# Mutating a minibinder against an NYN domain-containing protein

Target, an NYN domain-containing protein: MDRVAVFIDGSNFFFACKESLGRTDIDLGKFAAWVVGPGRQLVRTYYYNCPLPPDSDVEQQKRQQRFYGALARIPYFEVRLGKLSKKQVHCGACGQTAERYVEKGVDMRIGVDMLSLTSKSLIDVPILVSGDGDLVEAIKAVKELGKHVELATLPRGRSWELVQAADVVHELDEPKMKPFFIRT

Starting minibinder: FKFDDDDDDDTEEAIDLLRYFQERYGVSRERIERAFPDGKVTKEKAWEFLRRFFKRRAARRARR

The predicted pose of the binder on its target:
């Protein structure tokens, strides 16, 4: 029985759902179990994102904390938060320079974790949930270890390079995702 | 690290990746720094280092 882990690129998947489905309220626990399918063991789902900037709206920060708390209560589900980088950003509308926080290296952290778990033979198959083409080298590296890699991706923002590199591609669409919508 | 990280975003991402790797998987800073003796890191070079590291580790497990 293959041991499978699911790696969700949180912000990428959020926007892919918004653009492809018109909604973002996905039961990630049910989705992960479904993409693994019967006859395989879902070892763990890893969800990657970044915290909101410290200067963001307090109510938005509370909503995000509640969301991550809900995810952490899903059985065998782990939230992994990356870090933000402070950058000078030039505002074209007002002509001023402002400091803002930008996401840094989340996709590369996904790649490292996929490689680590497969290199230790702790999992047999990683399933990547992302459309970020920067992860193509991670897929190739896992395959070089003699492991199979699967991709789950929505049409908007889909990387052709990821699709070509993965051994199995789960092409997601509204009919397939509809059972996982939280609001009916 | 001793890397120069103020040149561009690619260098910053590479250094963050190596710090995450060090913190998460317990590899010494010296081991990582020896892989980049000129102190210049790109995303591609950092990824190649990690690929080789995990490939060698997997090969050792297979021999046992």
């Amino acid at each position: 029985m293959d041991r499978v882990a699911v790696f969700i690129d949180g912000s990428n998947f959020f926007f892919a759902c918004k653009e492809s489905l018109g909604r973002t309220d996905i039961d990630l626990g049910k989705f992960a179990a479904w993409v693994v399918g019967p006859g395989r063991q879902l070892v763990r789902t890893y969800y990657y994102n970044c915290p909101l900037p410290p200067d963001s709206d307090v109510e938005q920060q509370k909503r995000q904390q509640r969301f991550y708390g809900a995810l952490a209560r899903i059985p065998y589900f782990e939230v992994r938060l990356g870090k933000l980088s402070k950058k000078q950003v030039h505002c074209g509308a007002c002509g001023q320079t402002a400091e803002r926080y930008v996401e840094k290296g989340v996709d590369m952290r996904i790649g490292v974790d996929m490689l680590s778990l497969t290199s230790k033979s702790l999992i047999d198959v990683p399933i990547l949930v992302s459309g970020d083409g920067d992860l193509v080298e991670a897929i190739k590296a896992v395959k070089e270890l003699g492991k199979h890699v699967e991709l789950a991706t929505l049409p908007r923002g889909r990387s052709w390079e990821l699709v070509q590199a993965a051994d199995v591609v789960h092409e997601l669409d509204e009919p397939k995702m509809k059972p996982f919508f939280i609001r009916t | 690290f001793k890397f120069d990280d103020d040149d561009d975003d690619d260098t910053e991402e590479a250094i963050d990746l190596l710090r995450y790797f060090q913190e998460r998987y317990g590899v010494s800073r010296e081991r990582i720094e020896r892989a980049f003796p000129d102190g210049k890191v790109t995303k591609e070079k950092a990824w190649e280092f990690l690929r080789r590291f995990f490939k060698r580790r997997a090969a050792r497990r297979a021999r046992r």

The binder's first and third helices lie against a largely helical target surface that includes Met108, Val112, Leu115 and Ser119. Residues numbered up to 64 are the binder's; higher numbers are the target's. All structures and binding changes here are computed predictions, not observations. Each design is compared with the parent sequence, the best so far.

## Y20H and K55Q

Problem: Tyr20 packs against Arg109, Val112 and Asp113, hydrogen-bonding to the last. Lys55 grazes Glu144 and Leu145. Is this design predicted to bind less well than its parent?

Solution: No, about as well, so the parent stays. His20 keeps only Arg109, while Gln55 rests against Leu145, possibly offsetting the loss.

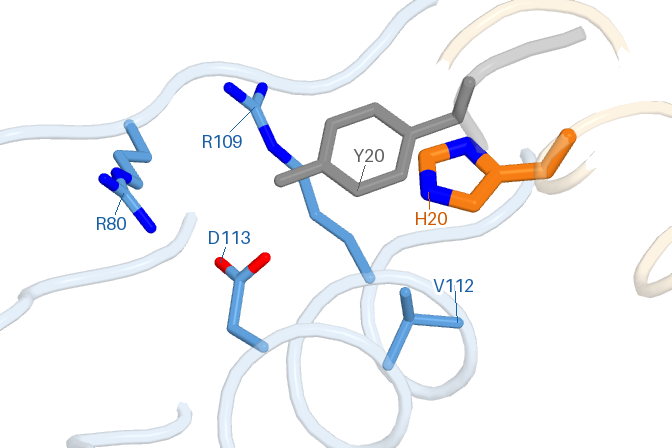
Y20H near target Arg109, Val112 and Asp113, with the old side chain gray, the new orange and target residues blue. Throughout, dashed lines are the polar contacts of just the one model drawn; the text goes by what most predictions agree on, which may be fewer bonds.

## D9A and E12Q

Problem: In the binder's opening loop, Asp9 forms a salt bridge with Lys87, and Glu12 brushes Ser85, Lys87 and Lys104. Does predicted binding go up, down or stay flat?

Solution: Down, so neither is kept. Ala9 loses the bridge, and Gln12 only skims Lys87. Removing negative charge near lysines may hurt, though the mutations cannot be judged separately.

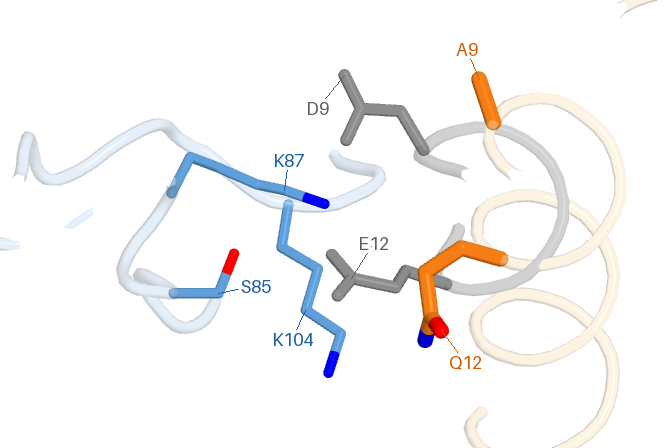
D9A and E12Q with target Ser85, Lys87 and Lys104.

## R57V and A58Q

Problem: On helix 3, Arg57 has no steady contact and Ala58 sits against Ser119. Should this pair go forward?

Solution: Yes; it seems to boost predicted binding and becomes the parent. Val57 grazes Ser119 and Lys120. Gln58 keeps Ser119 and reaches Leu145, hydrogen-bonding to its backbone. That longer polar reach may help, as may removing positive charge near Lys120.

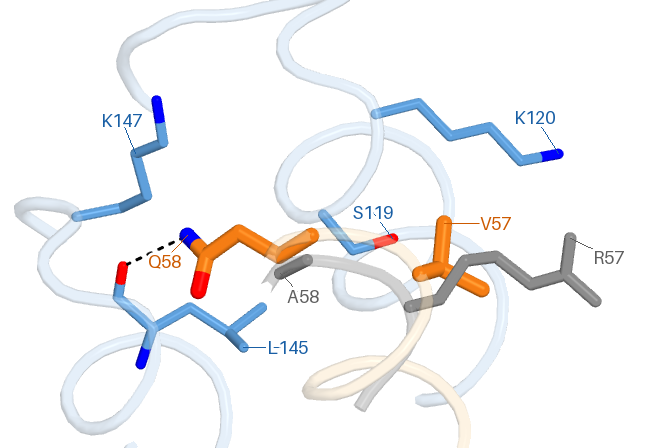
R57V and A58Q with target Ser119, Lys120 and Leu145.

## R24K

Problem: Arg24, on helix 1, pairs with Asp113 but lies near positive Arg80. True or false: the modelled design binds less tightly than its parent.

Solution: False; predicted binding is roughly equal, and Arg24 stays. Lysine apparently preserves both the attraction and the repulsion.

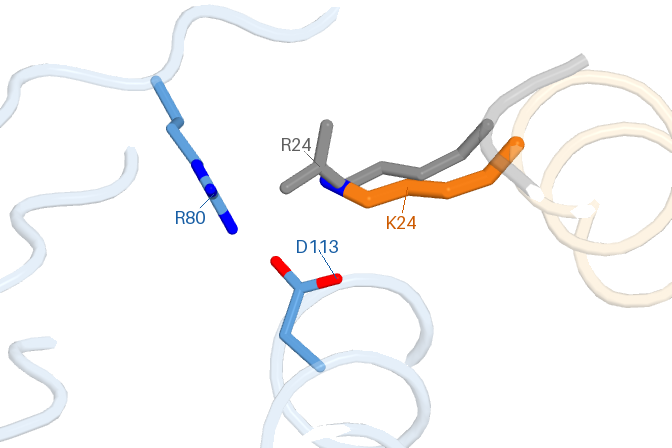
R24K with target Arg80 and Asp113.

## F54G

Problem: Phe54, on helix 3, covers Leu115, Ser116 and Ser119. Is this design expected to bind less well?

Solution: No, about as well, and the parent stands. Gly54 hardly reaches the target, but new helix 1 contacts may compensate: Asp16 with Arg109, Tyr20 with Asp113 and Phe21 with Val112.

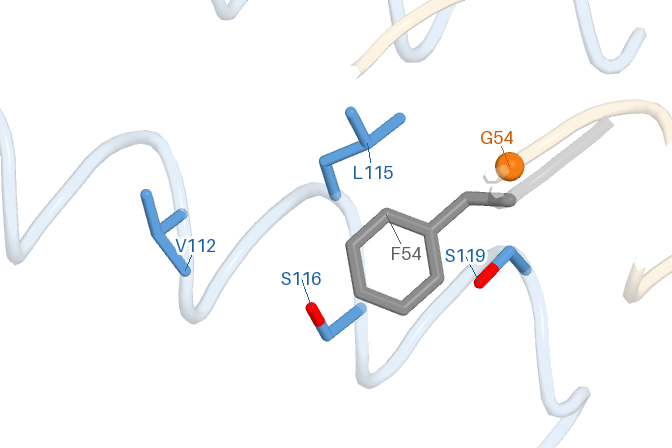
F54G with target Leu115, Ser116 and Ser119.

## E12Y

Problem: The loop residue Glu12 only brushes Lys87. Up, down or flat for predicted binding?

Solution: Up, by a lot, making this the new parent. Tyr12 has no steady target contact, so the benefit is probably indirect. Asp5 now bridges to Lys87, Tyr20 packs against Asp113, and Phe21 meets Val112.

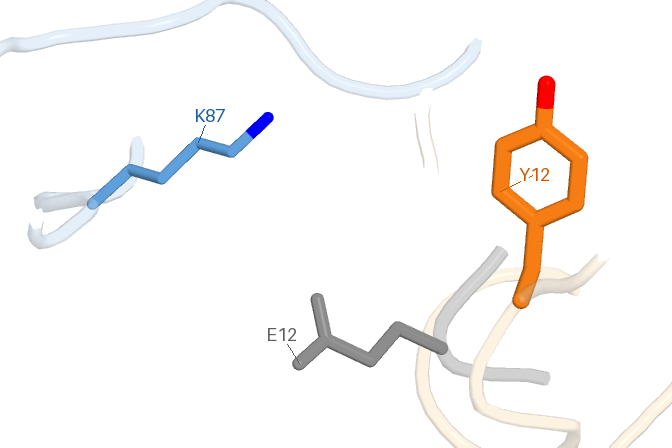
E12Y with target Lys87.

## E13A and L17I

Problem: Glu13, in the loop, makes no lasting contact; Leu17, on helix 1, leans on Met108. Should these mutations advance?

Solution: No; predicted binding falls sharply. Ile17 still meets Met108 and Ala13 remains free, but the binder shifts, losing the Asp5–Lys87 and Phe21–Val112 contacts. Either mutation could be responsible.

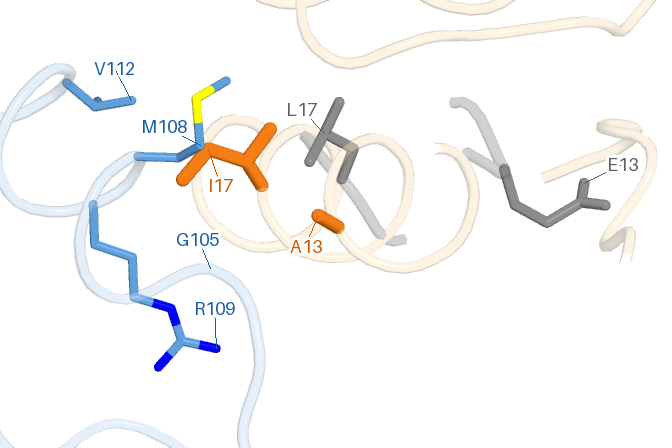
E13A and L17I with target Met108, Arg109 and Val112.

## F21M and V57F

Problem: Phe21 rests on Val112, and Val57 on Ser119 and Lys120. True or false: predicted binding weakens.

Solution: True, greatly, so both are dropped. Met21 and Phe57 keep the same partners, but Gln58 loses Ser119. Crowding by the larger Phe57, or a poorer fit from flexible methionine, might be the cause.

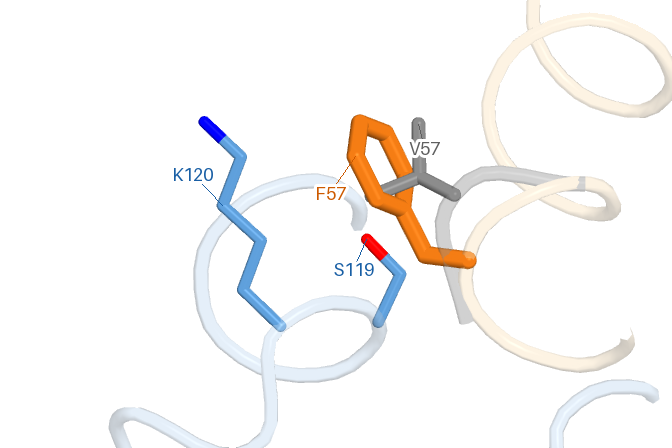
V57F with target Ser119 and Lys120.

## D9P

Problem: In the current parent, Asp9 has no steady target contact. Is the proline design predicted to bind less well?

Solution: Yes, far less well, and Asp9 stays. Pro9 also makes no contact, but the Asp5–Lys87 and Lys43–Asp107 salt bridges disappear. Proline's rigid, uncharged ring may alter how the loop sits.

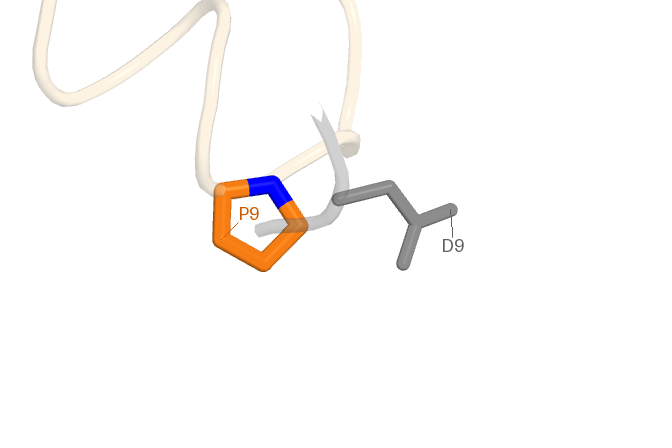
D9P, with the old binder laid onto the new pose.

## R24N and Y25E

Problem: Arg24 lies near Arg80, while Tyr25 packs against Val112 and Ser116 and hydrogen-bonds to Asp113. Is modelled binding up, down or flat?

Solution: Up, and both enter the parent sequence. Neutral Asn24 lightly touches Val112, Asp113 and Ser116. Glu25 hydrogen-bonds to Ser116 and forms a salt bridge with Lys120. Together they plausibly exchange repulsion for attraction.

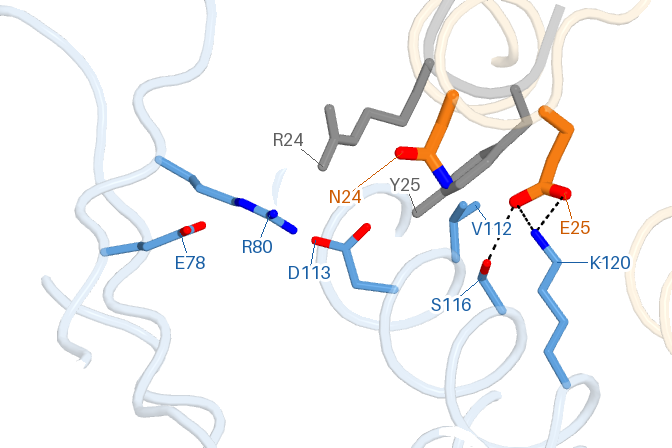
R24N and Y25E with target Arg80, Asp113, Ser116 and Lys120.

## D9P and R61H

Problem: Asp9 has no firm partner. Arg61, on helix 3, lies against Lys120 and hydrogen-bonds to its backbone. Should this pair be carried forward?

Solution: No; it seems to undermine predicted binding. The shorter His61 keeps the packing without the hydrogen bond. Pro9 stays free, while Phe3 leaves Val89, His90 and Cys91. Either loss could matter.

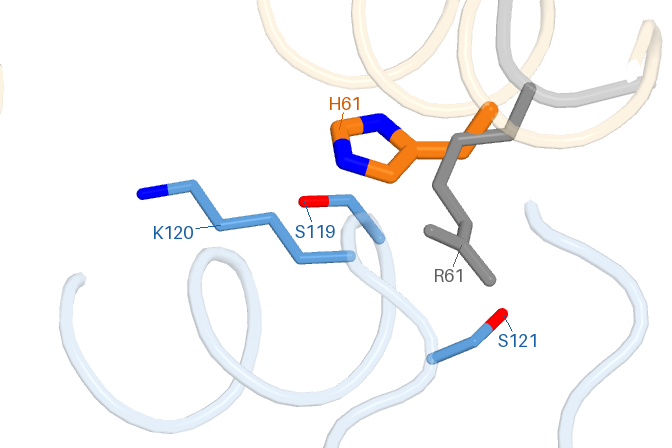
R61H with target Ser119, Lys120 and Ser121.

## D10E and A46F

Problem: The loop's Asp10 lacks steady contact, and Ala46, on helix 3, grazes Met108. True or false: this design is expected to bind less tightly.

Solution: True, much less tightly; the parent stays. Glu10 finds no partner, and Phe46 presses against Met108. Phe3 loses Thr97 and Ala98, and Asp4 its backbone bond to His90. The added bulk may displace the binder.

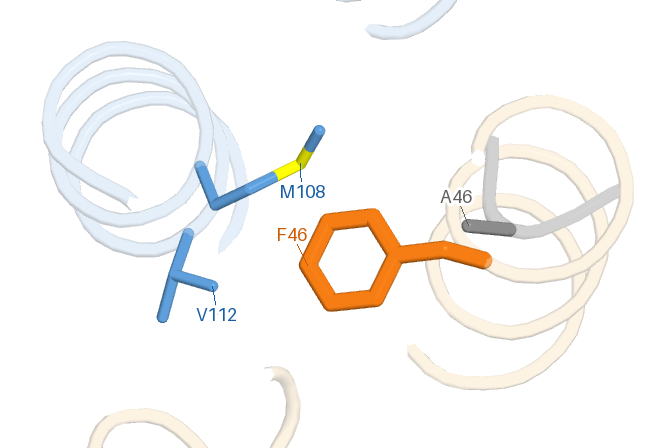
A46F with target Met108 and Val112.

## A46F and R61H

Problem: Ala46 skims Met108, and Arg61 holds the Lys120 backbone. Does the modelled design bind less well?

Solution: Yes, far less well, so neither is kept. Phe46 contacts Met108 and Val112, but Trp47 loses Met108, and His61 again lacks the hydrogen bond. Both Phe46 designs fare badly, suggesting crowding, though neither isolates it.

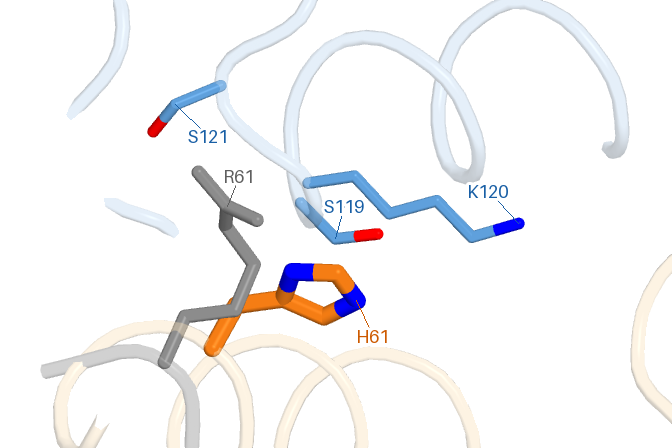
R61H with target Ser119, Lys120 and Ser121.

## D9P and D10E

Problem: Neither loop aspartate steadily touches the target. Up, down or flat for computed binding?

Solution: Down, leaving the parent unchanged. Neither replacement makes contact, and Phe3 again leaves Val89, His90 and Cys91. This fits a Pro9 effect on loop shape, although Glu10 may contribute.

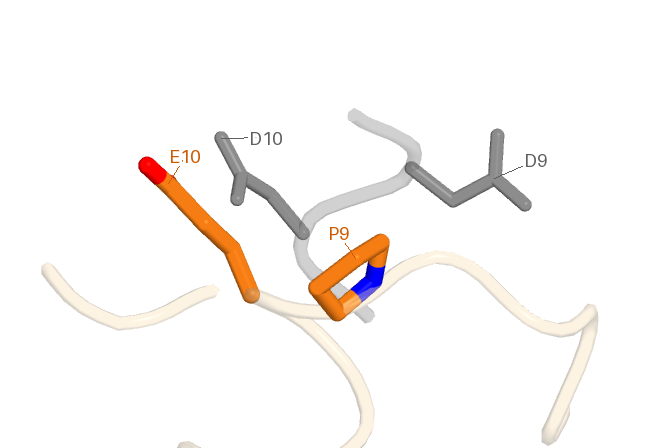
D9P and D10E in close-up.

## L17I

Problem: Leu17 packs against Met108. Should this mutation advance on its own?

Solution: It is optional; predicted binding seems unaffected, and Leu17 stays. The similarly hydrophobic Ile17 keeps Met108. The earlier drop therefore may reflect E13A or the combination, although the parent has since changed.

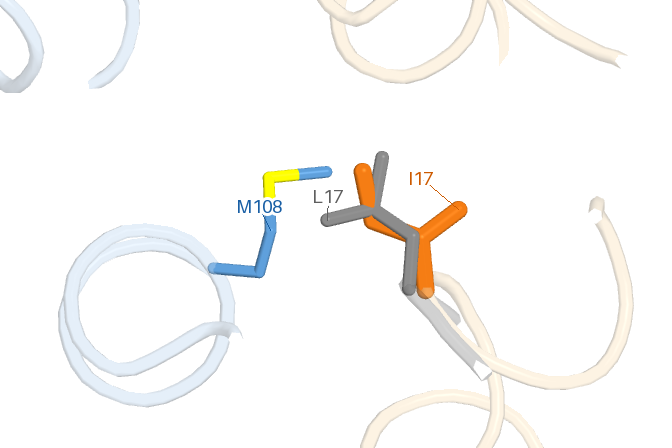
L17I with target Met108.

## What this target wants

The best design carries E12Y, R24N, Y25E, R57V and A58Q, and is predicted to bind far better than the start.

Final sequence: FKFDDDDDDDTYEAIDLLRYFQENEGVSRERIERAFPDGKVTKEKAWEFLRRFFKRVQARRARR

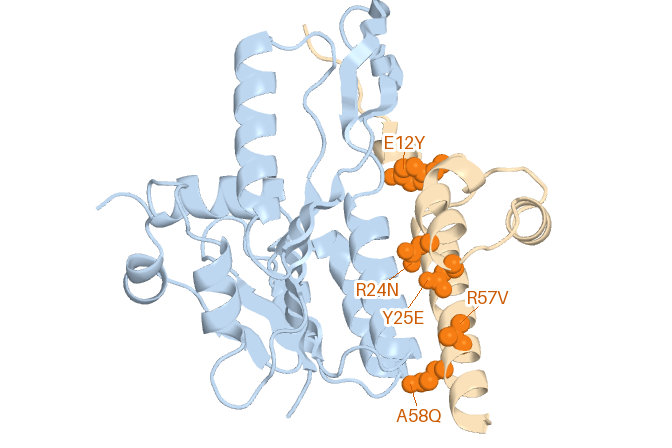
The final complex, target pale blue and binder pale orange, with mutated side chains as orange spheres.

The predictions favor hydrophobic cover for Met108 and Val112, supplied by leucine or isoleucine at 17, Phe21, Trp47 and Leu50. Tyr20 and Phe54 add packing, though designs replacing them hold level.

Around this core, they favor neutral Asn24 with acidic Glu25 near Lys120, compact Val57, and long hydrogen-bond donors at 58 and 61 that reach target backbone. Lys43 and Arg51 pair with Asp107 and Glu144.

In the loop, Phe3, Asp4 and Asp5 grip the target's strands around His90 and Lys87, and tyrosine is favored at 12 despite lacking steady contact. The predictions argue against Pro9 and, less certainly because they appear only in pairs, against Ala13, Met21, His61 and bulky rings at 46 or 57.